Mutating a minibinder against a lactose/cellobiose transporter subunit

The target is the PTS lactose/cellobiose transporter subunit IIA from Bacillales.

Target sequence: MNYEETMMQLILHGGNARGAAYEALDKAEEYQFDEAEKLLQEAHEEFLKAHKFQTQLIQSQEEGTVPSFFMIHAQDHVMTAQAELQLIKRLIRQIRQIEKFEKRLEELEKKVGQNE

Starting binder, a 73-residue minibinder: MTLAEIFEEIARRASRSNSPYAAEVRRELGMDSGESSAAVARRFRGLSEARKLEIAILIERFLAVARRYRIPQ

A model of the two together, with the target as the first chain:
């Protein structure tokens, strides 16, 4: 295994996953939910690549040895990416509810402005 | 991907970014001095584990925000 390449592939794909997930949240805040879902799908695909490299590092770890700080950080990076992705999915679900409330408010405002 | 290819991709993104970390990434990847990605990869392999970790943390932070700070063409 090329240790530096595997570690940096994990960093790259975990970062890609996190970046796409936060962009998905930005799009959802603009009520662009179709685009947000495309970005979440991209984030998930990148997370799976990062997880693959994490698995390779774990399987290569010799029994009875202590992983380096670099390796420990890489594991934390993947777990952080997973947690952020899951939380962002829940935040987007809440933003969809906010849009529903805004639509109801707009409908009520139209009725008041016209008749009642 | 090779290590050089990974650094080339990150450099490409840093050249197009206003993010809080982009200037530091450009400096660490030798972009200010014209260092090739192959040279960066060789230099990286020779760094202490502490320095590799510092650069990895920087890159991680950059990648998490870079898409939100892209410079339009």
């Amino acid at each position: 295994m090329n240790y530096e390449e595997t570690m940096m592939q994990l960093i790259l794909h975990g970062g890609n996953a996190r970046g796409a997930a936060y962009e998905a949240l930005d799009k959802a805040e603009e009520y662009q939910f179709d685009e947000a879902e495309k970005l979440l799908q991209e984030a998930h695909e990148e997370f799976l690549k990062a997880h693959k490299f994490q698995t390779q590092l774990i399987q290569s770890q010799e029994e009875g040895t202590v992983p380096s700080f670099f390796m420990i950080h890489a594991q934390d990076h993947v777990m952080t990416a997973q947690a952020e992705l899951q939380l962002i999915k829940r935040l987007i679900r809440q933003i969809r509810q906010i849009e529903k409330f805004e639509k109801r408010l707009e409908e009520l405002e139209k009725k008041v402005g016209q008749n009642e | 991907m090779t290590l050089a290819e990974i650094f080339e991709e990150i450099a490409r993104r840093a050249s197009r970014s206003n993010s809080p970390y982009a200037a530091e990434v450009r400096r660490e990847l030798g972009m200010d001095s014209g260092e090739s990605s192959a040279a960066v990869a060789r230099r990286f392999r020779g760094l202490s584990e502490a320095r590799k970790l510092e650069i990895a943390i920087l890159i991680e932070r950059f990648l998490a925000v870079a898409r939100r700070y892209r410079i339009p063409q």

Every structure and outcome here is a computer prediction, and none was measured in a lab.

Q: Does Arg13→Gln, in the binder's first helix, make it bind better?

A: Yes, predicted binding goes up. Both side chains hydrogen-bond to target Asn16, while binder Ile6 newly reaches target Glu5 and binder Glu9 meets target Leu12. Shedding the positive charge may help, though the contacts give no clear reason. This design becomes the incumbent, the best so far and the base for further mutations.

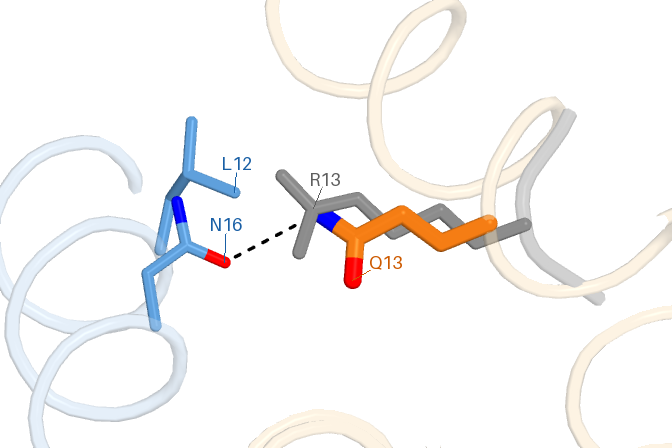
Arg13→Gln beside target Leu12 and Asn16, with the old side chain gray, the new one orange and target residues blue. Here and below, any dashes link polar atoms that lie close in one sampled model; the text goes by what most predictions agree on, which may be fewer bonds.

Q: Does binding survive Glu9→Ala + Gln13→Arg + Phe44→His intact?

A: No, it is predicted to weaken. Ala9 loses touch with target Leu12, and Arg13 keeps the bond to target Asn16. In helix 3, His44 hydrogen-bonds to target Glu4 but gives up phenylalanine's packing against that residue and Met8. Lost nonpolar contact is a plausible cost, but no mutation is isolated.

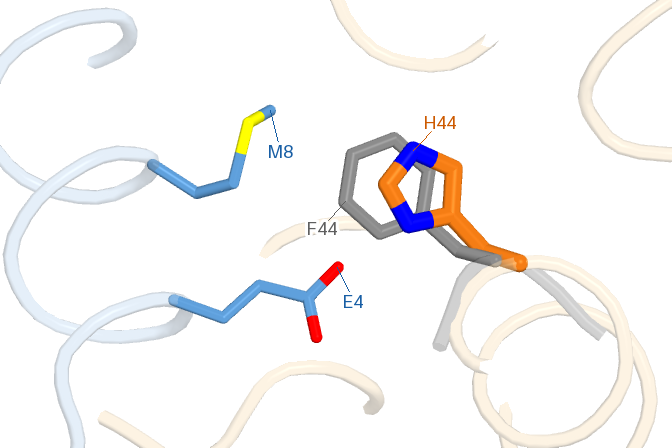
Phe44→His with target Glu4 and Met8.

Q: Any binding benefit from Arg67→Asp, in helix 4?

A: None, it is a large predicted liability. Arginine lies across target Gly19 and Ala20 and forms salt bridges with target Glu23 and Glu42. Aspartate loses these and puts a negative charge beside Glu23, probably turning attraction into repulsion.

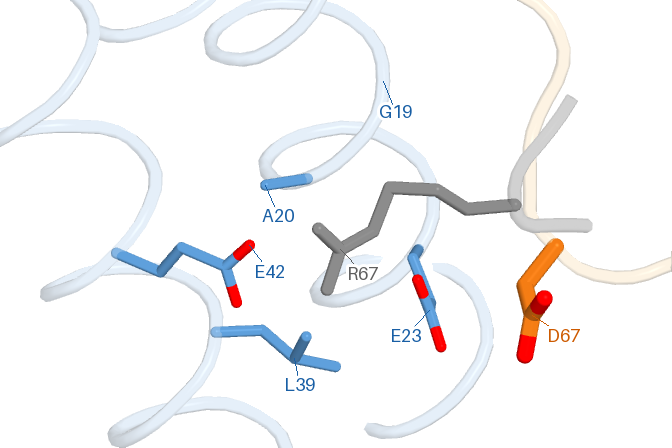
Arg67→Asp facing target Gly19, Ala20, Glu23 and Glu42.

Q: With Ala64→Leu, is binding tightened or loosened?

A: Seemingly neither, in the prediction. This helix 4 alanine touches target Arg18, and leucine extends the contact to target Tyr22. Meanwhile binder Arg70 loses its salt bridge to target Glu23. There appears to be room for the bulk, but no net reward.

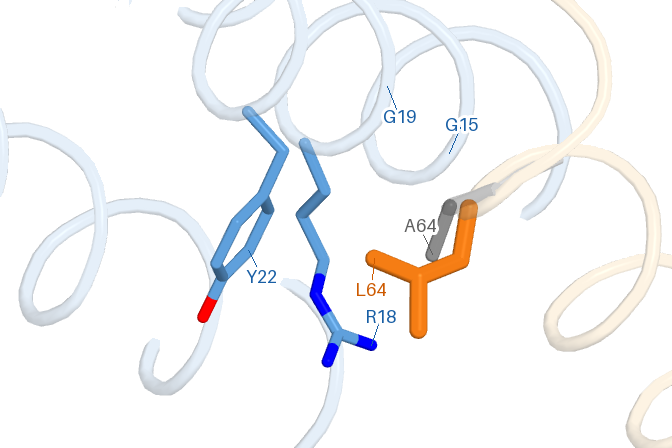
Ala64→Leu near target Arg18 and Tyr22.

Q: I'd appreciate your view: does Asn18→Asp make the binder stick better?

A: No, predicted binding stays roughly where it was. Neither side chain at this loop position makes lasting contact with the target, which probably leaves the added charge little to act on.

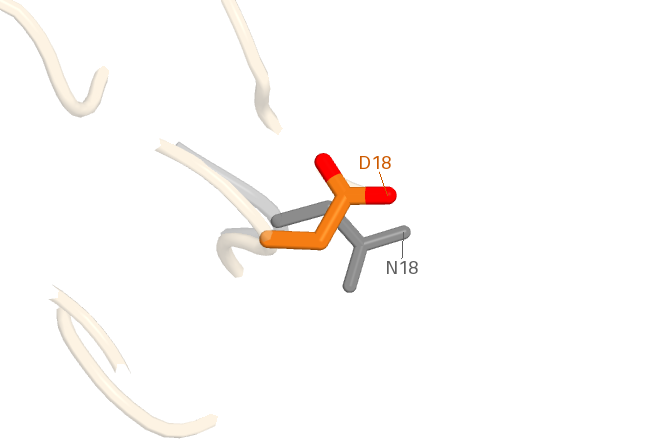
Asn18→Asp, with no target residue close enough to draw.

Q: Does Gln13→Asp improve binding?

A: No, modelled binding stays about the same. The shorter aspartate only grazes target Asn16, giving up the hydrogen bond, and binder Arg70 loses its pairing with target Glu23. The Asn16 bond therefore looks dispensable, and the incumbent keeps Gln13.

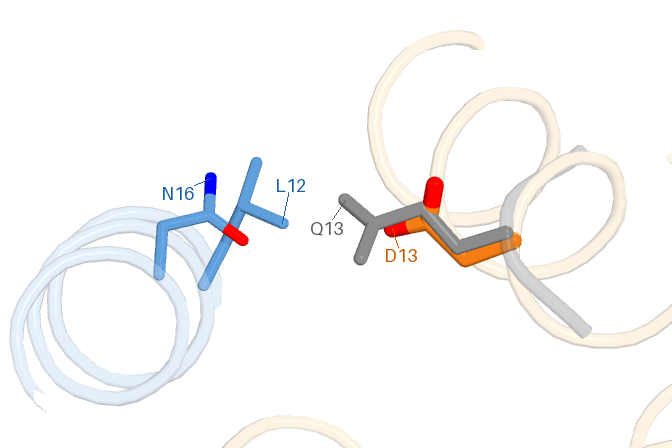
Gln13→Asp beside target Leu12 and Asn16.

Q: Does binding come through Thr2→Arg + Arg45→Gln + Ile57→Gln intact?

A: Yes, it is predicted to hold steady. Binder position 2 only brushes target Glu5 either way, and Gln57 rests against target His73 as isoleucine did. In helix 3, Gln45 gives up arginine's hydrogen bond to target Asn2 and salt bridge to Glu5. Those links may matter little, although the other mutations could mask a cost.

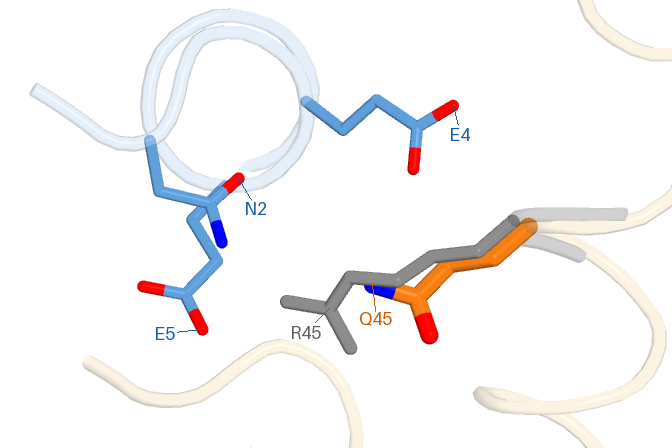
Arg45→Gln with target Asn2, Glu4 and Glu5.

Q: Is there any benefit from Arg42→Glu + Leu53→Ile + Arg70→Pro?

A: Yes, a predicted benefit. Binder position 42 makes no steady target contact before or after, and Pro70, in the tail, drops the salt bridge to target Glu23. Ile53, in helix 4, sits against target Phe69, Phe70 and His73, as leucine did.

Nearby, binder Glu49 gains hydrogen bonds to the backbone of target Phe69 and Phe70, and binder Lys52 settles against target Glu4, while binder Leu3 and Arg45 lose some contact. Helix 4 may be seated better, but no single mutation can take the credit. All three carry forward in the new incumbent.

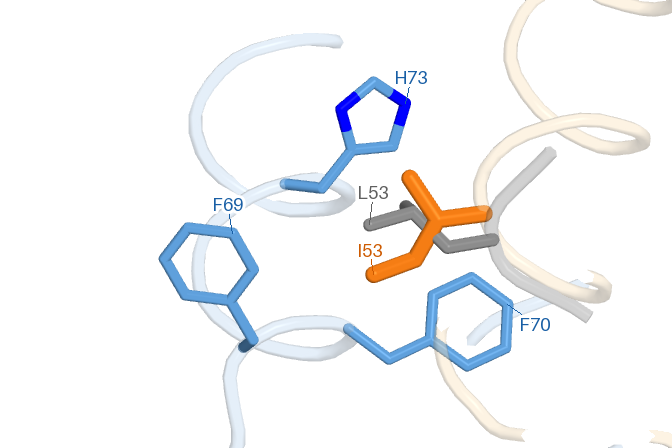
Leu53→Ile against target Phe69, Phe70 and His73.

Q: With Leu3→Phe + Arg45→Gly + Glu49→Ala, is the grip tightened or loosened?

A: Loosened, by the look of the model. Phe3 adds packing against target Glu4 and Glu5, but Gly45 loses the salt bridge to Glu5, and Ala49 loses all contact with target Phe69 and Phe70, backbone hydrogen bonds included. Those bonds may be the costly loss, and glycine can also destabilize a helix. This design cannot separate the causes.

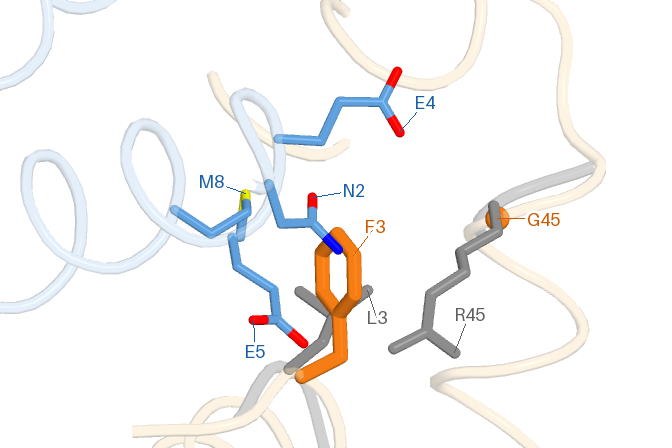
Leu3→Phe + Arg45→Gly near target Asn2, Glu4, Glu5 and Met8.

Q: In your view, does Arg45→Tyr help the binder stick?

A: No, computed binding stays roughly level. Tyrosine trades the salt bridge with target Glu5 for a hydrogen bond to target Asn2 and packing against Asn2 and Glu4. This position apparently has no strict need for a positive charge.

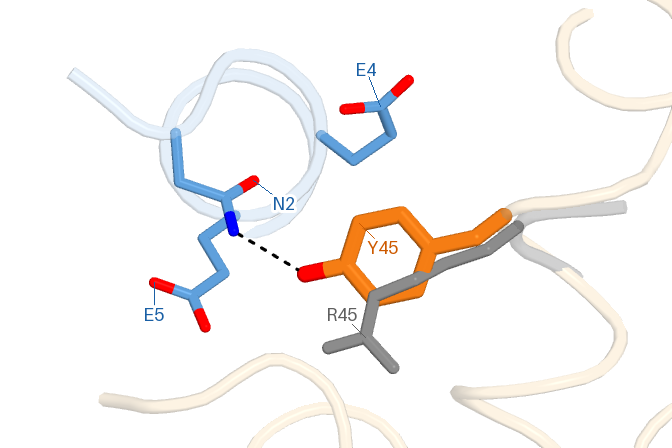
Arg45→Tyr with target Asn2, Glu4 and Glu5.

Q: Does Arg67→Gln make the binder bind better?

A: No, it is predicted to bind worse. Glutamine only skims the target around Gly19, Ala20 and Glu23, and the salt bridges to target Glu23 and Glu42 disappear. It lacks aspartate's repelling charge, which may explain the smaller penalty, but polarity alone does not seem to replace arginine.

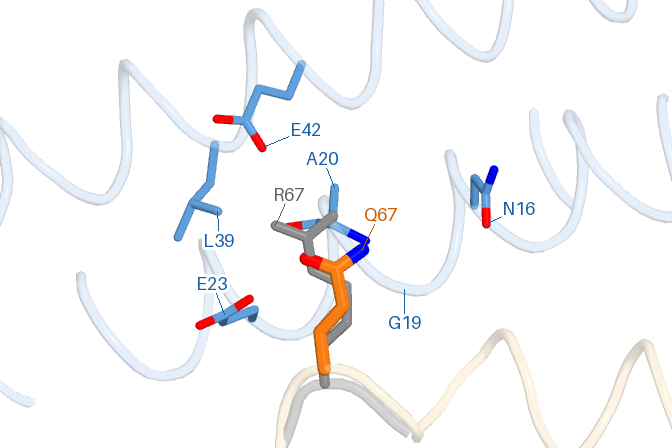
Arg67→Gln facing target Gly19, Ala20, Glu23 and Glu42.

Q: Does binding survive Ala64→Leu on the current incumbent?

A: Yes, it is predicted to stay about the same. Leucine again adds target Tyr22 to the Arg18 contact, while binder Arg68 loses some packing against target Asp26. On both backgrounds, the extra bulk brings no clear gain, so Ala64 stays.

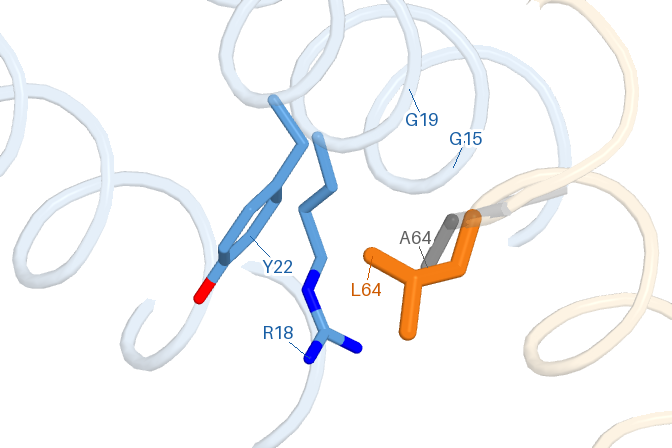
Ala64→Leu beside target Arg18 and Tyr22.

Q: Any binding benefit from Arg67→Ile?

A: None, the predicted loss is large. Isoleucine touches target Gly19 and Glu23 but cannot form salt bridges, and binder Ala64 also slips off target Arg18. A branched, greasy side chain seems a poor partner for this acidic patch. Every replacement tried here removes the positive charge, and every one fares worse.

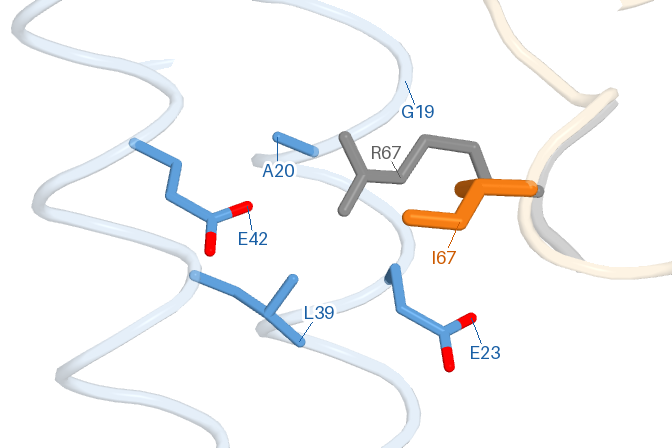
Arg67→Ile facing target Gly19, Glu23 and Glu42.

Q: With Glu60→Trp, in helix 4, does binding tighten or loosen?

A: It loosens, going by the prediction. Glutamate touches target Ile11, His73 and His77 and hydrogen-bonds to His73. Tryptophan moves the hydrogen bond to His77 and spreads onto target Gly14, Gly15, Arg18 and Ala81, but leaves His73. Binder Phe44, Lys52 and Arg67 all lose some packing, suggesting that the big ring disturbs the fit elsewhere.

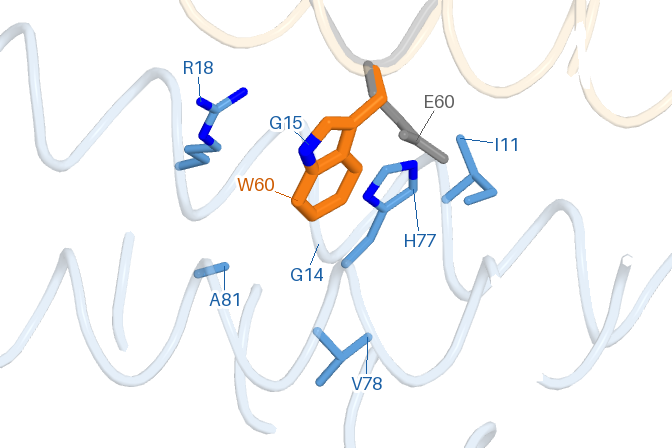
Trp60, replacing Glu60, among target Ile11, Gly15, Arg18, His77 and Ala81.

Q: I'd welcome your opinion: does Arg68→His make the binder stick better?

A: No, it makes predicted binding worse. Both side chains at this helix 4 position lie against target Tyr22 and Asp26, but histidine offers Asp26 a hydrogen bond in place of a salt bridge. Since histidine is mostly neutral, the missing charge is the likely cost.

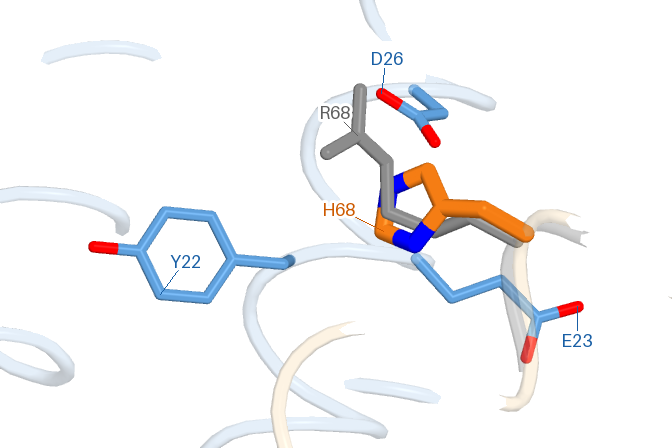
Arg68→His with target Tyr22 and Asp26.

Q: Does Ile57→Ser, also in helix 4, improve binding?

A: No, modelled binding stays about the same. Serine hydrogen-bonds to target His73 where isoleucine leaned on it, and binder Phe44, Lys52 and Ile59 lose some packing. Histidine can take polar or nonpolar partners, which may explain the tolerance.

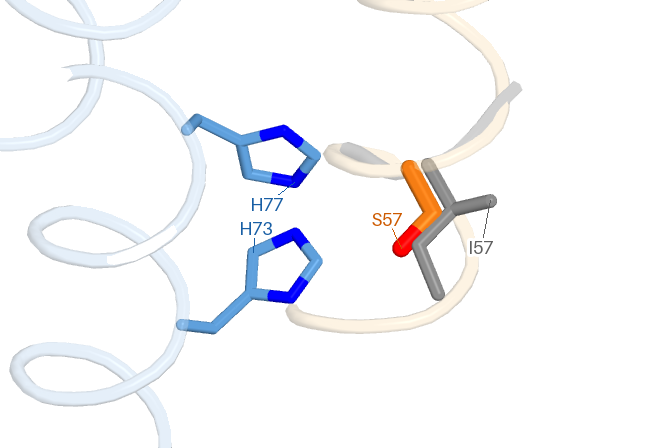
Ile57→Ser beside target His73 and His77.

The best design overall carries Arg13→Gln + Arg42→Glu + Leu53→Ile + Arg70→Pro. It is predicted to bind far better than the starting binder, and its interface is modelled with confidence.

Final sequence: MTLAEIFEEIARQASRSNSPYAAEVRRELGMDSGESSAAVAERFRGLSEARKIEIAILIERFLAVARRYPIPQ

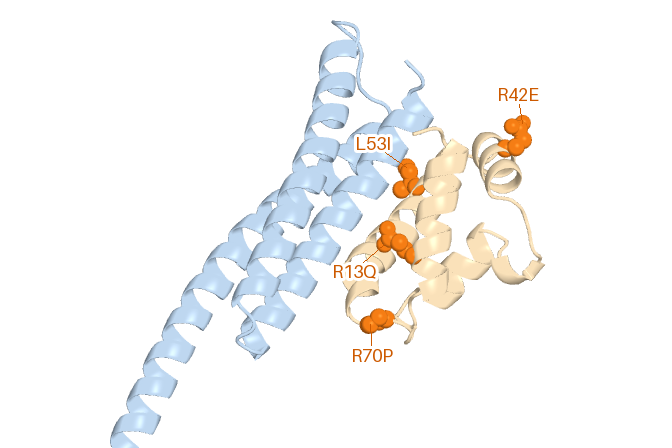
The final complex, with the target pale blue, the binder pale orange and side chains that differ from the start as orange spheres.

So what does this target want? The predictions most clearly favor long, positive side chains on helix 4: binder Arg67 for target Glu23 and Glu42, and binder Arg68 for target Asp26. They also favor Glu60 over a bulky ring beside target His73 and His77.

The best model places binder Glu49 at the backbone of target Phe69 and Phe70, Ile53 against those residues, and Lys52 by target Glu4. Nonpolar binder residues Leu3, Ile6, Phe44, Ala56, Ile59 and Leu63 cover the target's Met8, Ile11, Leu12 and Phe70. These look worth keeping, though none was tested alone.

Binder position 13 does better with glutamine than arginine, with aspartate about equal to glutamine, and positions 18, 45, 57 and 64 accept some variation. The predictions argue against acidic, greasy or neutral polar replacements at 67, histidine at 68 and tryptophan at 60, even where the newcomer touches more of the target.